# Minibinder variants against a Micromonospora flavin reductase

Target, flavin reductase from Micromonospora: MRPRRAIPHVAMRPLWRCRNCGAEWPCQPARLSLLAEYEGNRVSLLVYLGALAIEAEGQLRQLNPDHEVDLYGRFTHWARAR

Starting binder: SKDIKQLKSIFNDLKKVIEAAESSGKESISEKSLKKINKKHKKKFYLPKKVIKMFLSPKNEKSSKLKKALELLEKIFNFNLKVLKQ

Computed backbone of the complex, before any changes:
């Protein structure tokens, strides 16, 4: 018997790619899951994403110091009000 | 806006807890103090456990954990203030 379990759409550090689909995290399924988890709590979601963006900035800059990254758009644009 | 007022209120609560721990000579923020902040906001807004852990265990450096917690809090606040004003 070989059980199969869906791999969650969570970030792999330090590259910040989705463990399931390989896209840049937050991937679309992760975004939908977070919106559902934080329904009615938009400020709380933004605080969480801000903390992750700060961690990701440090890790991505260490891997690629010359690369300019737009974490403002990547981590938060989809989570703003409406 | 209401979201900005809520963000400022949470920031001030967190800053007070961190500053109180610093003036008491403690090296970390208690999980009980952070849960009290979540209760104060009456589940209308909750502080996720993952964020709480970041304040309790800032990235390792030679400096105090509380100094790192304050620096992290300021970065998170400024980042989210920008998002809410856009």

None of these binders has been made or assayed; all structures and binding effects are predictions.

## p.Lys82Arg/p.Gln86Ile

The p.Lys82Arg/p.Gln86Ile substitutions are predicted to leave affinity about unchanged. In binder helix 4, Lys82 only grazes target Tyr72, whereas Arg82 rests against it and forms a backbone hydrogen bond. Terminal Ile86 loses glutamine's faint contact with target Arg80. The starting binder remains the reference, the best design so far.

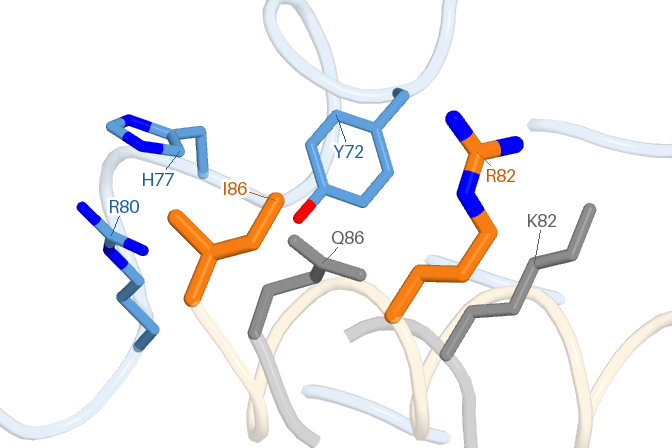
Close-up of p.Lys82Arg/p.Gln86Ile near target Tyr72, His77 and Arg80, with old side chains gray, new ones orange and target residues blue. Only one of the repeated predictions is pictured each time, with dashes for its possible hydrogen bonds; the text counts only contacts that most of the models share.

## p.Leu47Tyr/p.Met54Tyr

The p.Leu47Tyr/p.Met54Tyr variant shows similar predicted binding. Binder loop residue 47 gives up a marginal contact with target Val47, and residue 54, in helix 3, exchanges target Ala51 for Glu55. The rings seem to relocate contact rather than add it, and neither is kept.

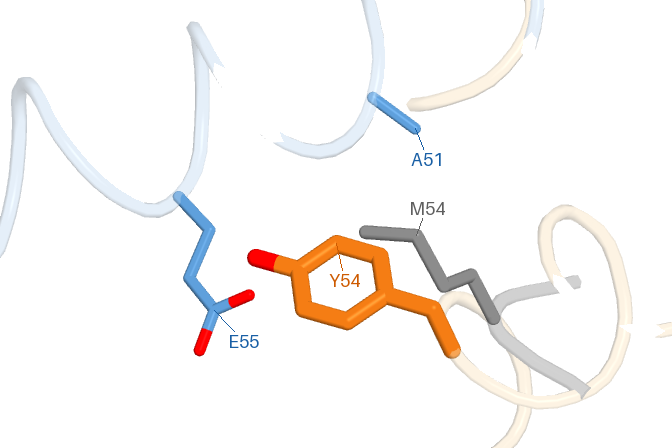
p.Met54Tyr beside target Ala51 and Glu55.

## p.Lys50Arg/p.Val51Ala

The p.Lys50Arg/p.Val51Ala mutations spare computed affinity. In binder helix 3, Lys50 hydrogen-bonds to target Tyr48, and Val51 lies against target Val47 and Tyr48. Neither replacement holds a contact, suggesting that these interactions contribute little. The reference stands.

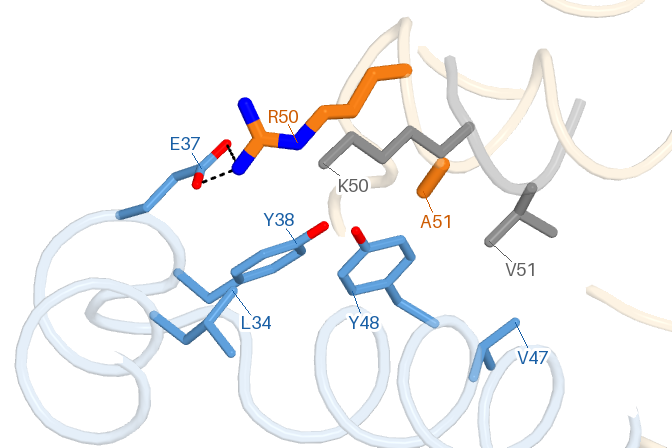
p.Lys50Arg/p.Val51Ala near target Tyr38, Val47 and Tyr48.

## p.Phe79Trp/p.Asn80Gln/p.Val83Asp

Once p.Phe79Trp/p.Asn80Gln/p.Val83Asp is introduced, predicted binding weakens and the binder cannot be placed reliably. In the reference, these helix 4 residues cover target Gly50, Ala53 and Tyr72 (Phe79), Leu46 (Asn80), and Thr76 and Arg80 (Val83). Added bulk or a partly buried carboxylate could be responsible. All three are discarded.

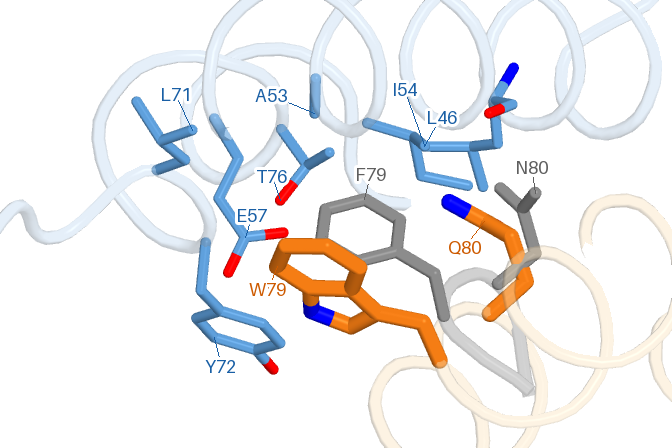
p.Phe79Trp and p.Asn80Gln laid onto the reference pose, near target Leu46, Ala53, Tyr72 and Thr76.

## p.Phe45Leu/p.Ile76Phe

Next to the reference, p.Phe45Leu/p.Ile76Phe is predicted to bind worse, with an uncertain binding mode. Binder loop residue Phe45 originally covers target Val43, Ser44 and Val47, while Ile76 in helix 4 meets target Val47, Ala51 and Ile54. A rigid ring at 76 may crowd that helical face, although the loop change could also contribute. Neither is kept.

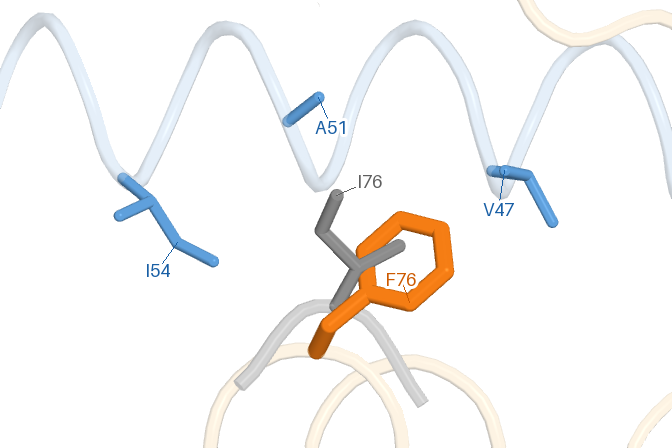
p.Ile76Phe with target Val47, Ala51 and Ile54.

## p.Leu72Phe/p.Ile76Leu

The p.Leu72Phe/p.Ile76Leu substitutions enhance predicted affinity. Binder Leu76 keeps target Ala51 and Ile54 and trades Val47 for Gly50. One helical turn away, Phe72 brushes target Ala51 as well as Ile54. Glycine and alanine leave a shallow nonpolar surface that leucine may fit better than β-branched isoleucine, though the two effects are not separated. This variant becomes the reference.

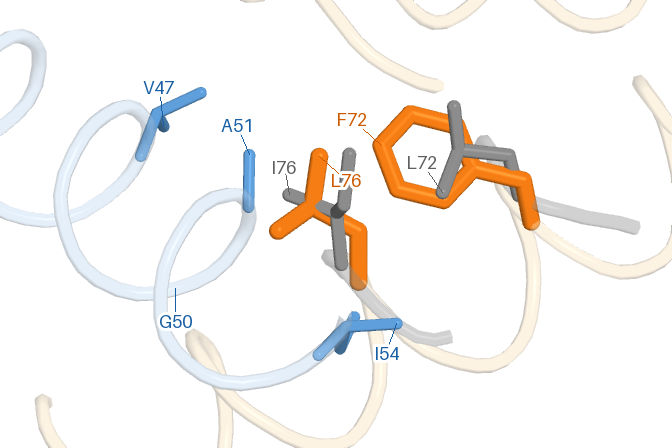
p.Leu72Phe/p.Ile76Leu against target Val47, Gly50, Ala51 and Ile54.

## p.Pro48Trp/p.Val83Met

The p.Pro48Trp/p.Val83Met variant shows poorer predicted binding. Binder loop residue Pro48 sits against target Tyr48, but Trp48 finds no lasting partner. Val83 touches target Leu46, Thr76 and Arg80, of which Met83 retains only Arg80. The binder shifts and loses its backbone hydrogen bond to target Ser44, perhaps because the larger side chains unseat it. Both mutations are dropped.

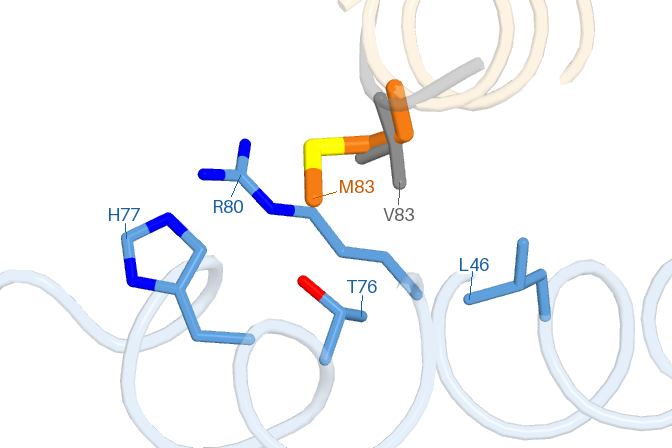
p.Val83Met near target Leu46, Thr76 and Arg80.

## p.Met54Phe/p.Gln86Tyr

The p.Met54Phe/p.Gln86Tyr mutations compromise modelled affinity. Binder Phe54 loses methionine's contact with target Ala51. Gln86, which in this reference hydrogen-bonds to target Arg80, becomes a tyrosine that merely skims it. Either loss could matter, and the reference is retained.

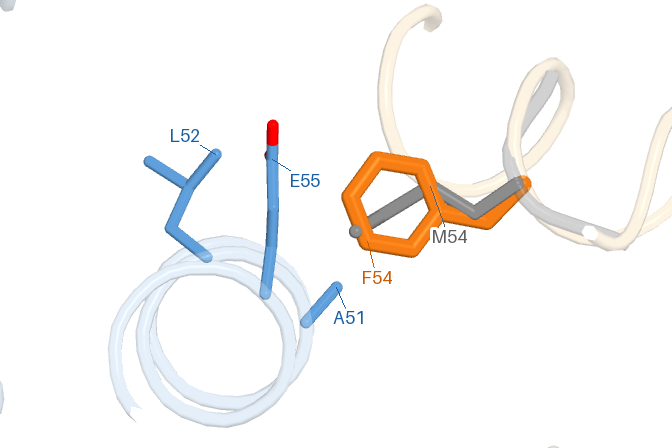
p.Met54Phe near target Ala51, Leu52 and Glu55.

## p.Lys59His/p.Leu84Met

With p.Lys59His/p.Leu84Met, predicted binding is neither tighter nor weaker. Binder loop position 59 stays clear of the target. In helix 4, Met84 adds target Val43 to leucine's contact with Leu46, but neighboring binder Val83 lets go of Leu46. The changes may cancel, and neither is carried forward.

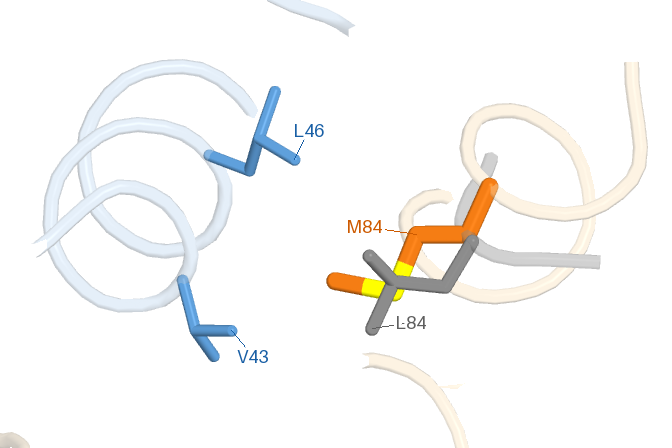
p.Leu84Met beside target Val43 and Leu46.

## p.Phe45Met/p.Tyr46Glu

Compared with the reference, p.Phe45Met/p.Tyr46Glu is expected to bind about equally well. Binder residue 45 moves from target Val43 to Val47. Glu46 loses tyrosine's contacts with target Tyr38, Asn41 and Ser44, including the backbone hydrogen bond. Binder Gln86 gains a hydrogen bond to target Tyr72, which may compensate. The reference is unchanged.

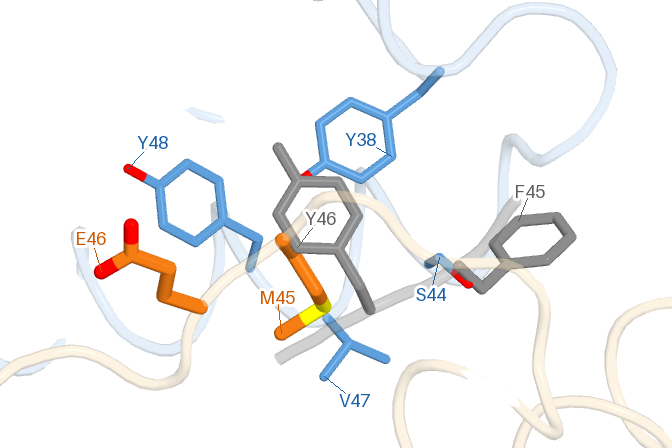
p.Phe45Met/p.Tyr46Glu near target Tyr38, Ser44 and Val47, with the old binder laid onto the new pose.

## p.Tyr46Ile/p.Asn80Val

The p.Tyr46Ile/p.Asn80Val substitutions raise predicted affinity. Binder Ile46 sheds the ring's contacts but preserves the backbone hydrogen bond to target Ser44. Asn80 hydrogen-bonds to the backbone of target Leu46 and touches Val47, whereas Val80 nestles against both residues. A nonpolar side chain plausibly suits this patch better than an amide, which is costly to strip of water. The pair enters the reference together.

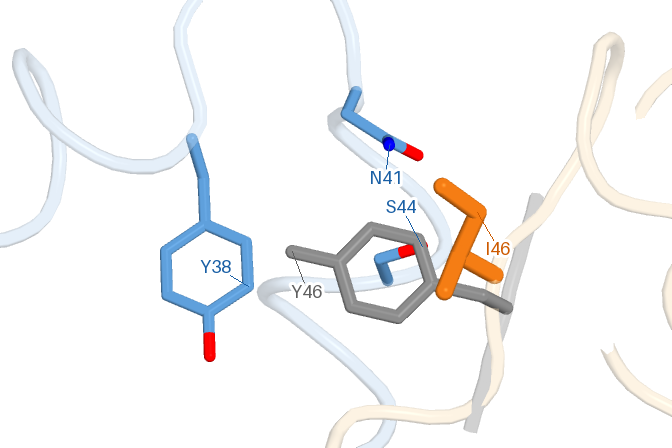
p.Tyr46Ile near target Tyr38, Asn41 and Ser44.

## p.Leu7Met/p.Phe11Ile/p.Val51Glu

The p.Leu7Met/p.Phe11Ile/p.Val51Glu variant shows essentially unchanged predicted binding. In binder helix 1, Met7 is as peripheral as leucine, and Ile11 loses a light contact with target Val47. Glu51 leaves target Val47 and Tyr48 and approaches the like charge of Glu55. New contacts from binder Ile10 and Ile46 to target Val47 may offset this. None is kept.

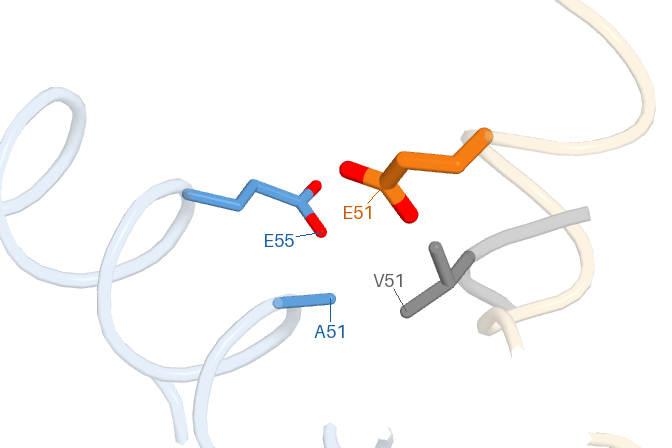
p.Val51Glu near target Ala51 and Glu55, with the old binder laid onto the new pose.

## p.Lys43Gly/p.Lys50Glu/p.Phe79Leu

The p.Lys43Gly/p.Lys50Glu/p.Phe79Leu mutations boost predicted affinity. Binder Glu50 exchanges lysine's hydrogen bond to target Tyr48 for a salt bridge with target Arg13. Unlike Lys43, Gly43 comes lightly against target Tyr38, Asn41 and Ser44, and binder His41 gains a backbone hydrogen bond to target Asn41. Leu79 keeps target Gly50 and Tyr72 but releases Thr76. Charge pairing and a closer loop are both plausible causes, and all three join the reference.

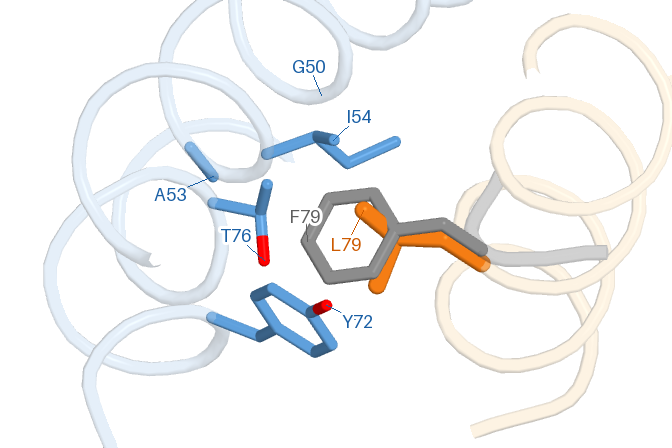
p.Phe79Leu near target Gly50, Tyr72 and Thr76.

## p.Lys44His/p.Pro48Met

Once p.Lys44His/p.Pro48Met is in place, the design is predicted to be a weaker binder. Binder His44 keeps target Glu37 and adds Tyr38, but Met48 loses proline's contacts with target Tyr48, Ala51 and Leu52. The backbone hydrogen bond from binder Phe45 to target Tyr38 also disappears. Proline may both fill this site and brace the loop. The reference stays.

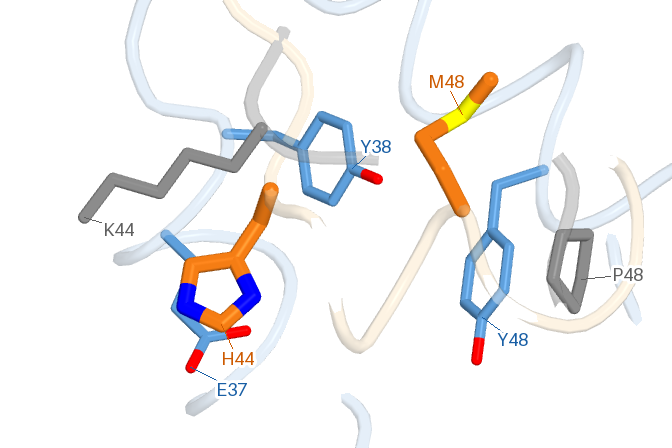
p.Lys44His/p.Pro48Met near target Glu37, Tyr38 and Tyr48, with the old binder laid onto the new pose.

## p.Gln6Glu/p.Phe72Trp/p.Val83Trp

Against the reference, p.Gln6Glu/p.Phe72Trp/p.Val83Trp binds worse in the model. Binder Glu6 loses glutamine's hydrogen bond to target Asn41, and Trp72 keeps target Ala51 but not Ile54. Trp83 gains target Gly50 and Tyr72 while leaving Arg80. Binder Pro48 pulls away from target Tyr48 and Ala51, so bulk on helix 4 may disturb the loop's fit. None is adopted.

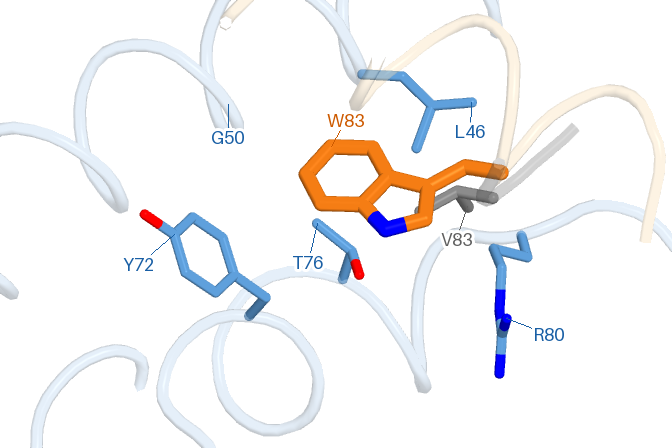
p.Val83Trp among target Leu46, Gly50, Tyr72, Thr76 and Arg80.

## p.Ile46Pro/p.Glu50Lys

The p.Ile46Pro/p.Glu50Lys substitutions reduce predicted affinity. Binder Pro46 sits more loosely against target Ser44 than isoleucine does, and adjacent Phe45 loses its backbone hydrogen bond to target Tyr38. Lys50 gives up the salt bridge to target Arg13 and only grazes Glu55. Both the charge reversal and the constrained backbone may contribute, and the reference holds.

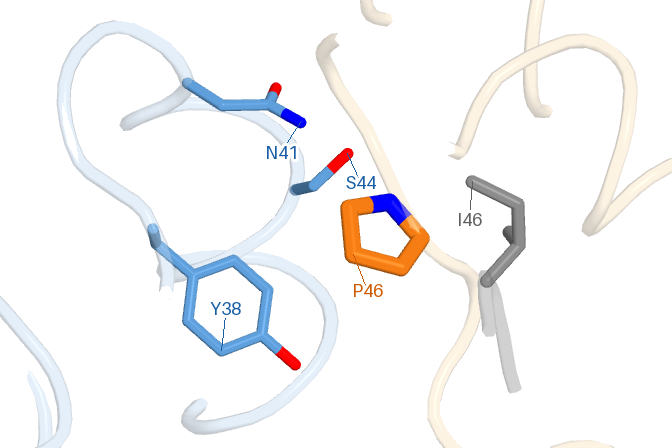
p.Ile46Pro near target Tyr38, Asn41 and Ser44, with the old binder laid onto the new pose.

## The best design

The best design carries p.Lys43Gly/p.Tyr46Ile/p.Lys50Glu/p.Leu72Phe/p.Ile76Leu/p.Phe79Leu/p.Asn80Val. It is predicted to bind far better than the starting binder, and its interface is modelled with confidence.

Final sequence: SKDIKQLKSIFNDLKKVIEAAESSGKESISEKSLKKINKKHKGKFILPKEVIKMFLSPKNEKSSKLKKALEFLEKLFNLVLKVLKQ

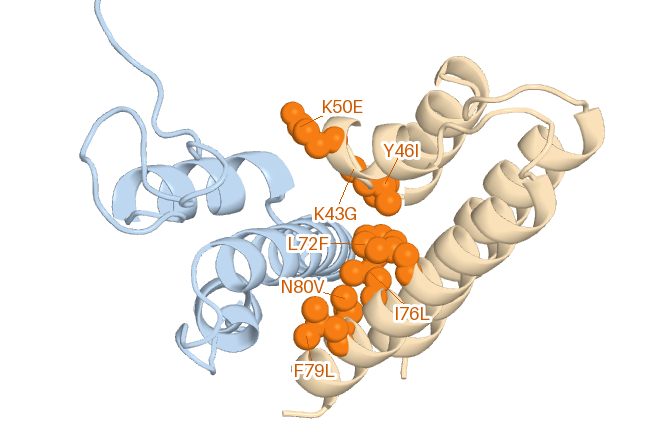
The whole final complex, with the target pale blue, the binder pale orange and side chains that differ from the start as orange spheres.

## What this target wants

The predictions favor moderately sized nonpolar side chains along binder helix 4. Phe72, Leu76, Leu79, Val80, Val83 and Leu84 cover the target's helical stripe of Val43, Leu46, Val47, Gly50, Ala51 and Ile54, extending to Tyr72 and Thr76.

In the binder loop, they favor Gly43, Ile46 and Pro48, with backbone hydrogen bonds to target Tyr38, Asn41 and Ser44. Around the edge, the best design pairs complementary charges: binder Glu50 with target Arg13, binder Asp3 with target Arg42, and binder Lys75 with target Glu57.

The predictions argue against replacing binder Pro48 or Val83, and against tryptophan at 72 or 79, phenylalanine at 76 and proline at 46. Every variant changes several residues, so these preferences are inferred from combinations rather than established one position at a time.